# A nanobody against ribosomal protein bS6

The target is small ribosomal subunit protein bS6 from Cyanophyceae.

Target sequence: MTVKRLYETMYILRPDLPDQEADAAIAKYQDFLVQQEAEEITIQHRGRRRLAYDIKGHREGIYIQLNYSAIPTTIEALERSMRLADDVIRYMTIKLEPEAVEESAEDIPDAEAPIEEVDTVVE

Starting nanobody, numbered sequentially along the chain: QVQLQESGGGLVQPGGSLRLSCAASGSTSSINSIGWYRQVPGKERELVATIATSGGKVFADSARGRFTISRGNAKNTVYLQMNNLKPEDTAVYYCWSFISSGGDYTTWGQGTQVTVSS

The predicted pose of the binder on its target:
């Protein structure tokens, strides 16, 4: 049995989605986490933000933050779903460390490198 | 089609509690999850809490620890218990549902006003 760990996924929706489509997309990913048995799921709608760079021809996006407890296969499935979706222009997941971790030799994760999760994502 | 009716909004003092109810009717077997969004004037709607048919729950970070969500026995009524209310919780609260039958979409209730003010 694999131990669940804390993760944070930030994803960005196209800014040109009608409100109902944006709401449905947000609902879909939270429902996806529930179906994958993620726990302690919280969500923060961070609003429309200007992007530092153009992503898929957009200069802004709708930022959504998910925090949850899950096993790694759940993250893989979530990101695959986002990678295949037309409405997500970028996503990034980080593993959250327990408080006060001295160091378990956790080097800078490759998450600092450019993220190339989907063929339509700039990066 | 699914229809949603909210009740339970009102005026409450900071630190107080309020319980919202949402009754669903119509094609309720098609609902994947049901719950609550809220909207402060001049801002976009934000999720507060949802509960899936499986019983899995999702909370906004601002609601975690203060709000709970539950279903009634018939699963067509959803309750949002809001405790330790703060002025920033003032908003119109909308019941909504997520349906994944024939395509993903959401549907909304008409909203109920919650005002937290001394």
């Amino acid at each position: 049995m694999t131990v669940k760990r804390l993760y944070e996924t930030m994803y960005i929706l196209r800014p040109d989605l009608p409100d109902q489509e944006a709401d449905a997309a947000i609902a879909k990913y939270q429902d996806f986490l529930v179906q994958q048995e993620a726990e302690e799921i919280t969500i923060q709608h961070r609003g429309r933000r200007r992007l530092a760079y153009d992503i898929k021809g957009h200069r802004e996006g709708i930022y959504i933050q998910l925090n949850y407890s899950a096993i790694p296969t759940t993250i893989e499935a979530l990101e695959r779903s986002m990678r295949l979706a037309d409405d997500v222009i970028r996503y990034m997941t980080i593993k959250l460390e327990p408080e006060a971790v001295e160091e378990s030799a956790e080097d800078i994760p490759d998450a600092e490198a450019p993220i190339e999760e989907v063929d339509t994502v700039v990066e | 089609q699914v229809q949603l009716q909210e009740s339970g909004g009102g005026l409450v003092q900071p630190g107080g509690s309020l319980r919202l109810s949402c009754a669903a009717s119509g094609s309720t077997s098609s609902i994947n999850s049901i719950g609550w969004y809220r909207q402060v004037p001049g801002k976009e709607r934000e999720l507060v809490a949802t509960i899936a048919t499986s019983g899995g729950k999702v909370f906004a970070d601002s609601a975690r620890g203060r709000f709970t969500i539950s279903r009634g026995n018939a699963k067509n009524t959803v309750y949002l218990q809001m405790n330790n209310l703060k002025p920033e919780d003032t908003a119109v609260y909308y019941c909504w549902s997520f349906i994944s039958s024939g395509g993903d979409y959401t549907t909304w209730g008409q909203g109920t006003q919650v005002t937290v003010s001394s």

All structures and binding effects here are computed, and none has been tested by experiment.

## The binding loops and the target helix

The first variant carries D104P in the nanobody's CDR3, where the aspartate only grazes A24 and K28 on a target helix. Honestly, the mutant looks like a wash in the prediction, and the starting design remains the baseline. The proline brushes A24, while binder T106 loses its packing against target D23. The aspartate's charge appears to contribute little here.

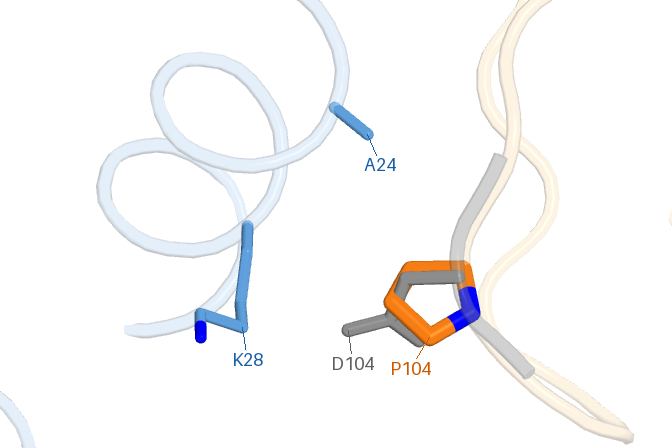
D104P beside target A24 and K28, with the old side chain gray, the new one orange and target residues blue. These views use one predicted model apiece and draw its polar contacts as dashes; the text follows the consensus of the predictions, so the two can differ.

T50R/G56R/F59L/W96T alters CDR2 and CDR3 together. Binder T50 and G56 lightly touch target Q30 and V34, respectively, F59 forms backbone hydrogen bonds with target I41 and I43, and W96 rests on target A27. This variant is predicted to be a far weaker binder than the baseline and is set aside. It has no reliable modeled pose. Two long arginines may crowd the interface while threonine withdraws a broad aromatic surface, but these effects cannot be separated.

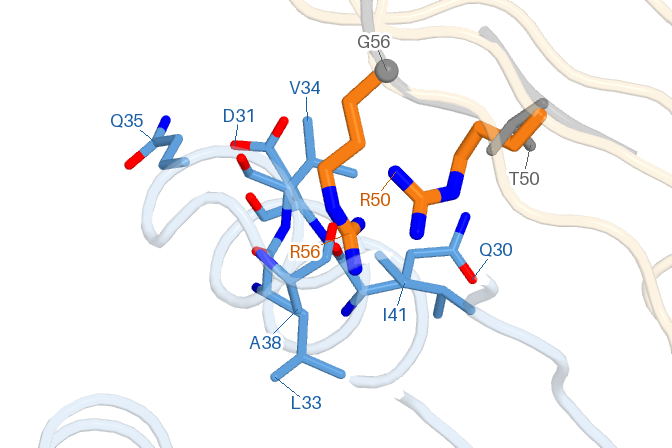
G56R and T50R laid onto the baseline pose, near target Q30, D31, V34 and I41.

N32R changes a CDR1 asparagine that just reaches target D31. The modeled interaction with the target benefits, and this variant becomes the baseline. The arginine packs against D31 and forms a salt bridge with it. Its length and positive charge probably turn a glancing encounter with the helix's carboxylate into a useful pairing.

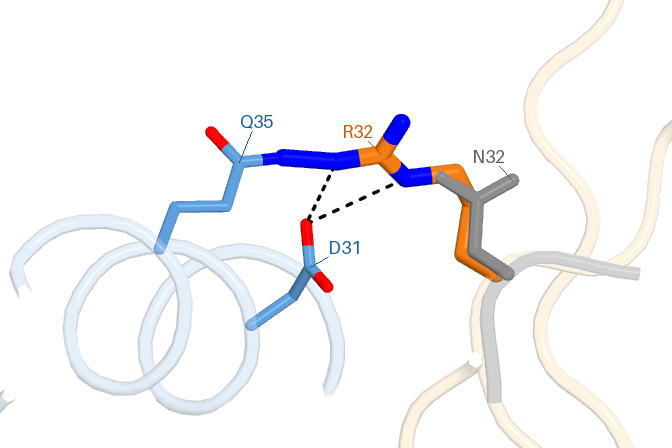
N32R with target D31 and Q35.

T106I replaces a CDR3 threonine that lies against target D23. The mutant looks like an improvement in predicted binding, so I106 joins R32 in the baseline. The isoleucine packs on target D23 and A24, and its backbone hydrogen-bonds to target Q20. Threonine makes these contacts too in the starting model, so the likelier gain is in their quality: a larger, nonpolar side chain can cover this part of the helix more fully.

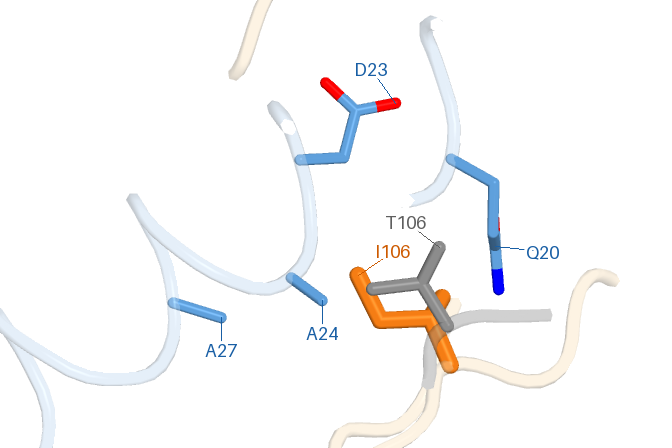
T106I with target Q20, D23, A24 and A27.

R32N/F59I/F98V/I106G reaches into all three loops. Binder R32 pairs with target D31 and packs on Q35, F59 bonds through its backbone to I41 and I43, F98 covers A27, K28 and D31, and I106 contacts Q20, D23 and A24. The variant is expected to bind far more weakly than the baseline and is dropped. No dependable pose emerges. Removing a charge pair and much of the packing along the helix plausibly leaves too little support, though no single mutation can be blamed.

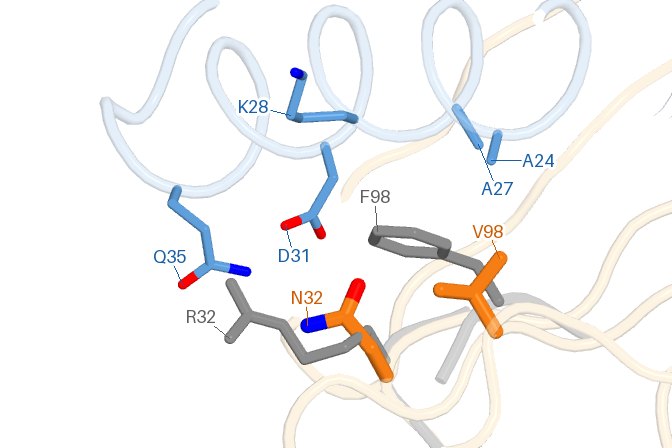
F98V and R32N laid onto the baseline pose, near target A24, A27, K28, D31 and Q35.

## The rim of the interface

S54T adds a methyl group to a CDR2 serine that skims target V34. The predicted interaction is essentially unaffected, and serine stays. Threonine lightly touches target V34 and Q35, and framework R64 of the binder picks up packing on target T42. The added methyl probably buries too little surface to matter.

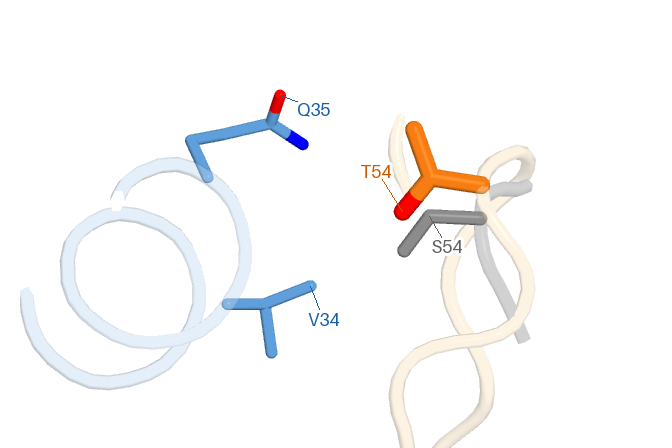
S54T beside target V34 and Q35.

D104P is now tested in the baseline containing R32 and I106, where the aspartate has only a faint contact with target K28. Once again the mutant looks like a wash in the model, and it is not adopted. Proline grazes target A24, and binder R64 again settles on T42. Exchanging one marginal contact for another seems to change little.

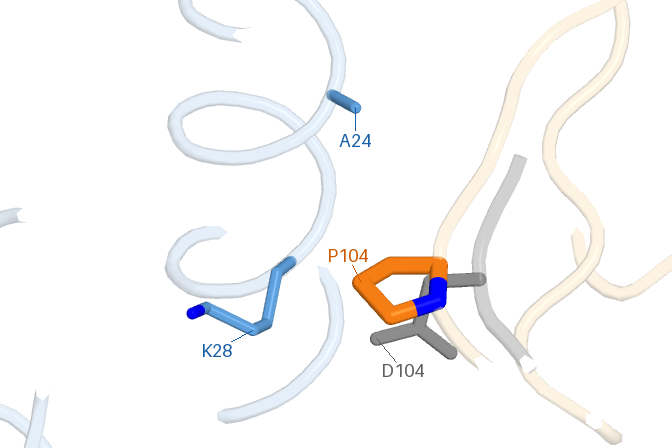
D104P in the updated baseline, with target A24 and K28.

S100A removes the hydroxyl from a CDR3 serine that has no persistent contact with the target. In computed binding, this variant is about the same as the baseline, which is retained. Alanine makes no lasting contact either, which likely explains the indifference. The contact between binder R64 and target T42 appears here too, and its recurrence with unrelated mutations suggests that it comes and goes easily.

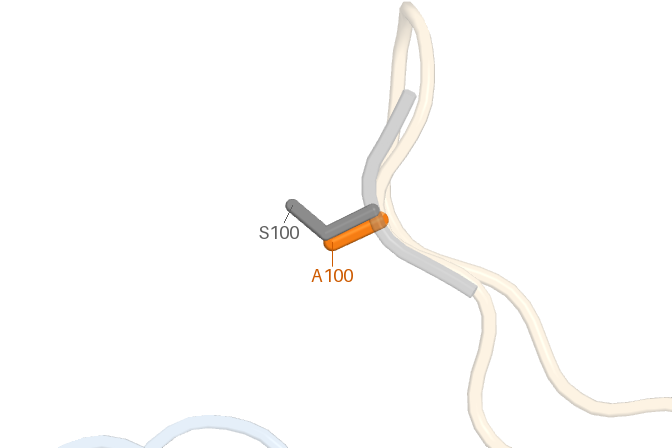
S100A, with no target residue close enough to be drawn.

## CDR2 between the helix and the strand

V58A shortens a CDR2 valine that packs against target Q30 in the helix, I41 in a loop and I43 in the adjoining strand. The predicted interaction suffers badly, so valine is kept. Alanine still meets Q30 and I41 but no longer reaches I43, and new packing between binder A52 and target V34 does not compensate. Valine's branched side chain apparently fills a hydrophobic space between helix and strand that a lone methyl cannot.

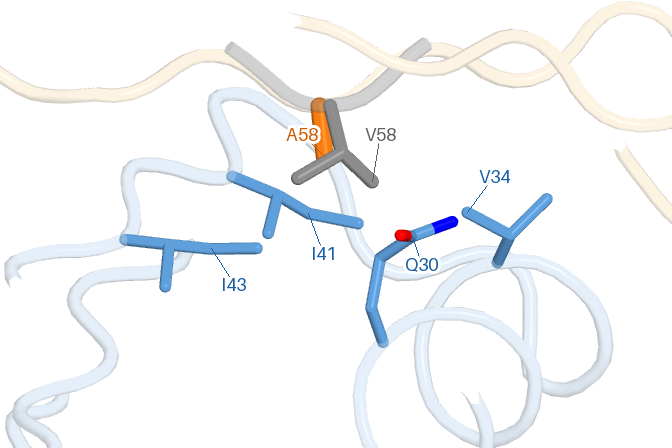
V58A among target Q30, V34, I41 and I43.

T50Y/K57D/V58G/F98T changes that valine along with three other residues. In the baseline, binder T50 hydrogen-bonds to target Q30, K57 brushes I41, V58 sits against Q30, I41 and I43, and F98 spans A27, K28 and D31. The mutant looks like a large step backward in the prediction and is discarded. Its placement on the target is uncertain. Given the result with alanine, glycine at 58 is a reasonable suspect, although the bulkier residue at 50, the charge reversal and the lost ring at 98 may all contribute.

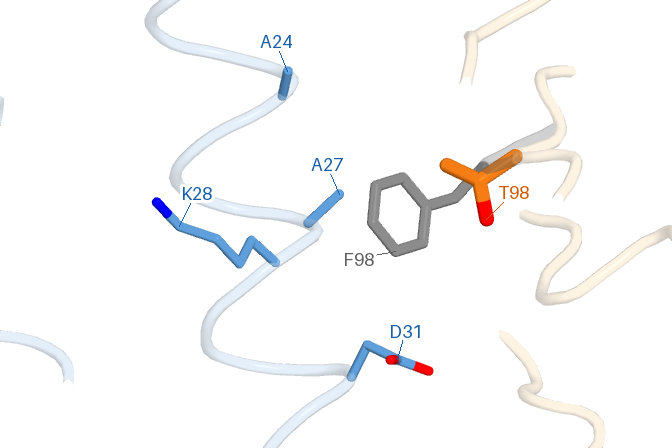
F98T laid onto the baseline pose, with target A24, A27, K28 and D31.

G56A gives a methyl group to a CDR2 glycine that makes only slight contact with target V34. The variant is predicted to be a weaker binder than the baseline, and glycine remains. Alanine actually packs on V34, so the contacts do not explain the loss. The loop may need a backbone shape that glycine adopts easily, or there may be too little room for a side chain.

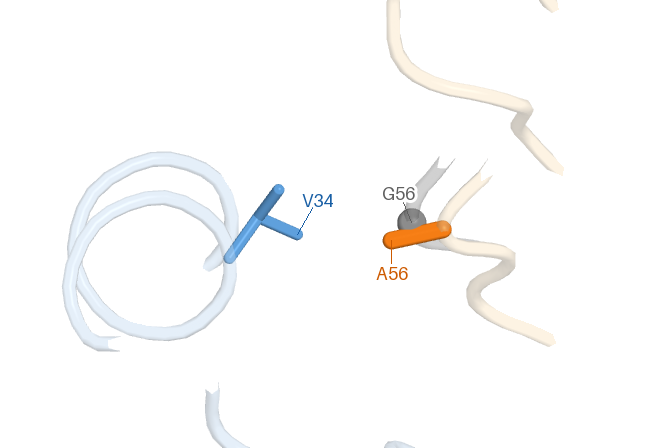
G56A next to target V34.

## CDR1 and CDR3 along the helix

R32N, by itself, restores the original asparagine in place of the arginine that pairs with target D31 and packs on D31 and Q35. The modeled interaction suffers, and arginine is retained. Asparagine only skims those two residues, and although binder R64 gains contact with target T42, the salt bridge is gone. The reversal supports the inference that reach and positive charge matter at 32, even with I106 present.

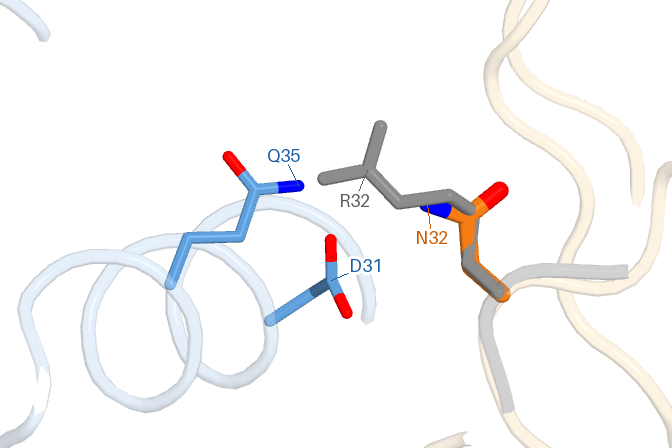
R32N with target D31 and Q35.

F98Y/S100A/D104P/Y105H is confined to CDR3. Binder F98 lies across target A27, K28 and D31, D104 grazes K28, and neither S100 nor Y105 touches the target consistently. The mutant looks like an improvement in the prediction, and all four mutations enter the baseline.

Y98 keeps the phenylalanine's contacts, A100 brushes target D31, P104 now packs on target A24 and K28, and H105 has no steady partner. Binder R64 meets target T42, while I106 loses its backbone hydrogen bond to Q20. Because S100A and D104P each made little difference alone, the gain may come from the other mutations or from the combination, perhaps through a loop shape that seats the proline against the helix.

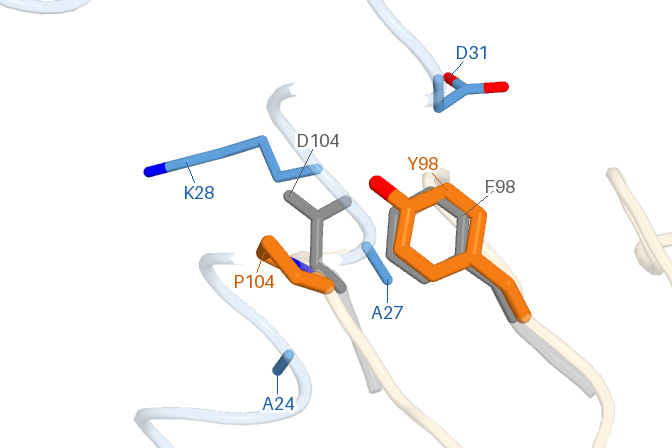
F98Y and D104P with target A24, A27, K28 and D31.

R32S/F59Y/A100V/I106T is built on this baseline. Binder R32 holds target D31 and Q35, F59 makes its backbone bonds to I41 and I43, A100 grazes D31, and I106 packs on D23, A24 and A27. The variant is computed to be a far weaker binder and is not carried forward.

S32 hydrogen-bonds to target D31, Y59 preserves the backbone pairing, and T106 hydrogen-bonds to target Q20. However, V100 has no steady contact, and P104 loses its packing on A24 and K28. The new hydrogen bonds seem a poor exchange for the salt bridge and nonpolar packing, in line with the single mutations at 32 and 106, though each mutation's share is unknown.

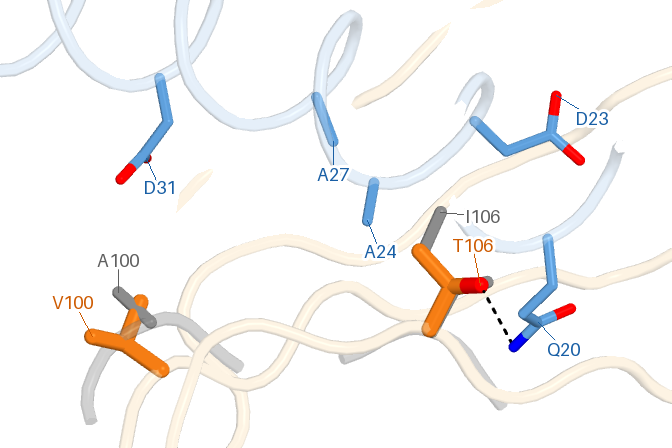
I106T and A100V with target Q20, D23, A24, A27 and D31.

## Around target D31, V34 and Q35

R32Y puts an aromatic ring in place of the CDR1 arginine, with its salt bridge to target D31 and its packing on D31 and Q35. The predicted interaction suffers severely, and the baseline stands. The model finds no convincing arrangement for the complex. Tyrosine is large but neutral and less flexible, so bulk alone apparently cannot replace a positive charge that reaches the aspartate.

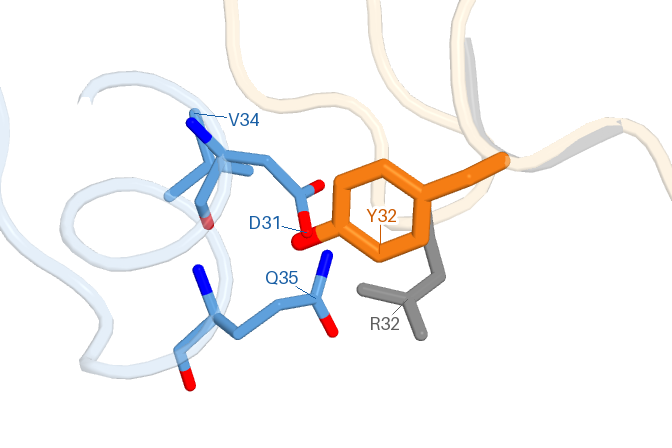
R32Y laid onto the baseline pose, near target D31, V34 and Q35.

S54N introduces an amide at the CDR2 serine that lightly touches target V34 and Q35. Honestly, the mutant looks like a wash in predicted binding, and serine is kept. Asparagine forms a hydrogen bond to the backbone of V34. At the edge of an interface, such a bond may merely replace one with water, which would fit the similar behavior of serine, threonine and asparagine here.

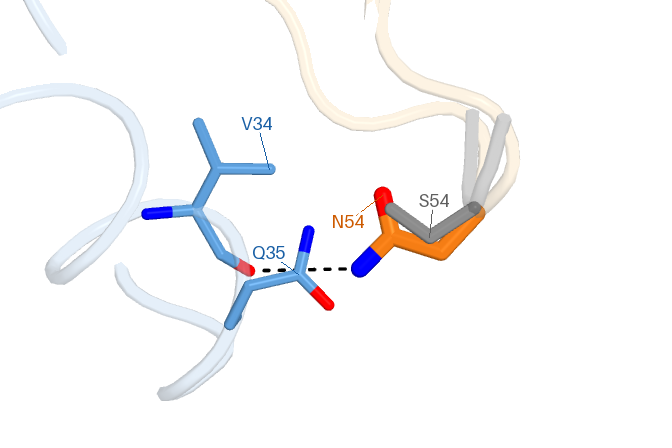
S54N with target V34 and Q35.

## What bS6 asks of a binder

The best design carries N32R/F98Y/S100A/D104P/Y105H/T106I. It is predicted to bind far better than the starting nanobody, and its interface is modeled with confidence.

Final sequence: QVQLQESGGGLVQPGGSLRLSCAASGSTSSIRSIGWYRQVPGKERELVATIATSGGKVFADSARGRFTISRGNAKNTVYLQMNNLKPEDTAVYYCWSYIASGGPHITWGQGTQVTVSS

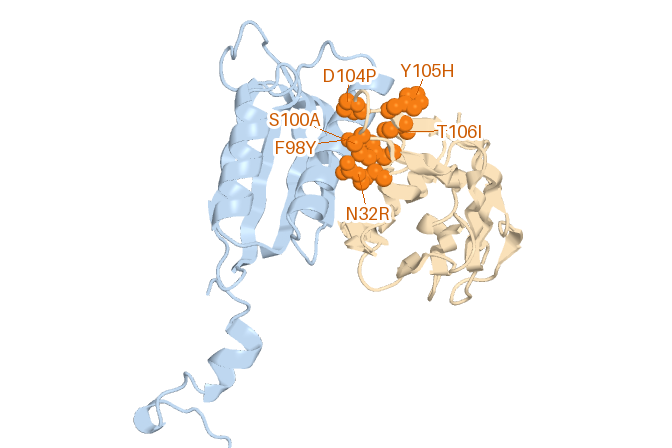
The final complex, with the target pale blue, the binder pale orange and side chains that differ from the start as orange spheres.

Along the target helix, the predictions favor arginine at binder position 32, paired with D31, and nonpolar isoleucine at 106, covering D23, A24 and A27. Between them, binder W96 rests on A27 and Y98 spans A27, K28 and D31. Keeping both positions aromatic is prudent, although neither ring was removed in isolation. P104 adds packing on A24 and K28, but is favored only as part of the combined CDR3 change.

Toward the target strand, the predictions favor a branched hydrophobic residue, valine, at binder position 58, against Q30, I41 and I43. Around it, the binder's F59 makes backbone hydrogen bonds with target I41 and I43, and its D61 does so with I43. Framework L47 and R64 pack on target I43 and T42, respectively. Binder position 54 tolerates several small polar residues, while 56 does best as glycine.

The models argue against a neutral residue at 32, a smaller one at 58, added bulk at 56, and stripping several packing side chains at once. They favor matching charge at target D31 and preserving close packing on both helix and strand over adding hydrogen bonds at the rim.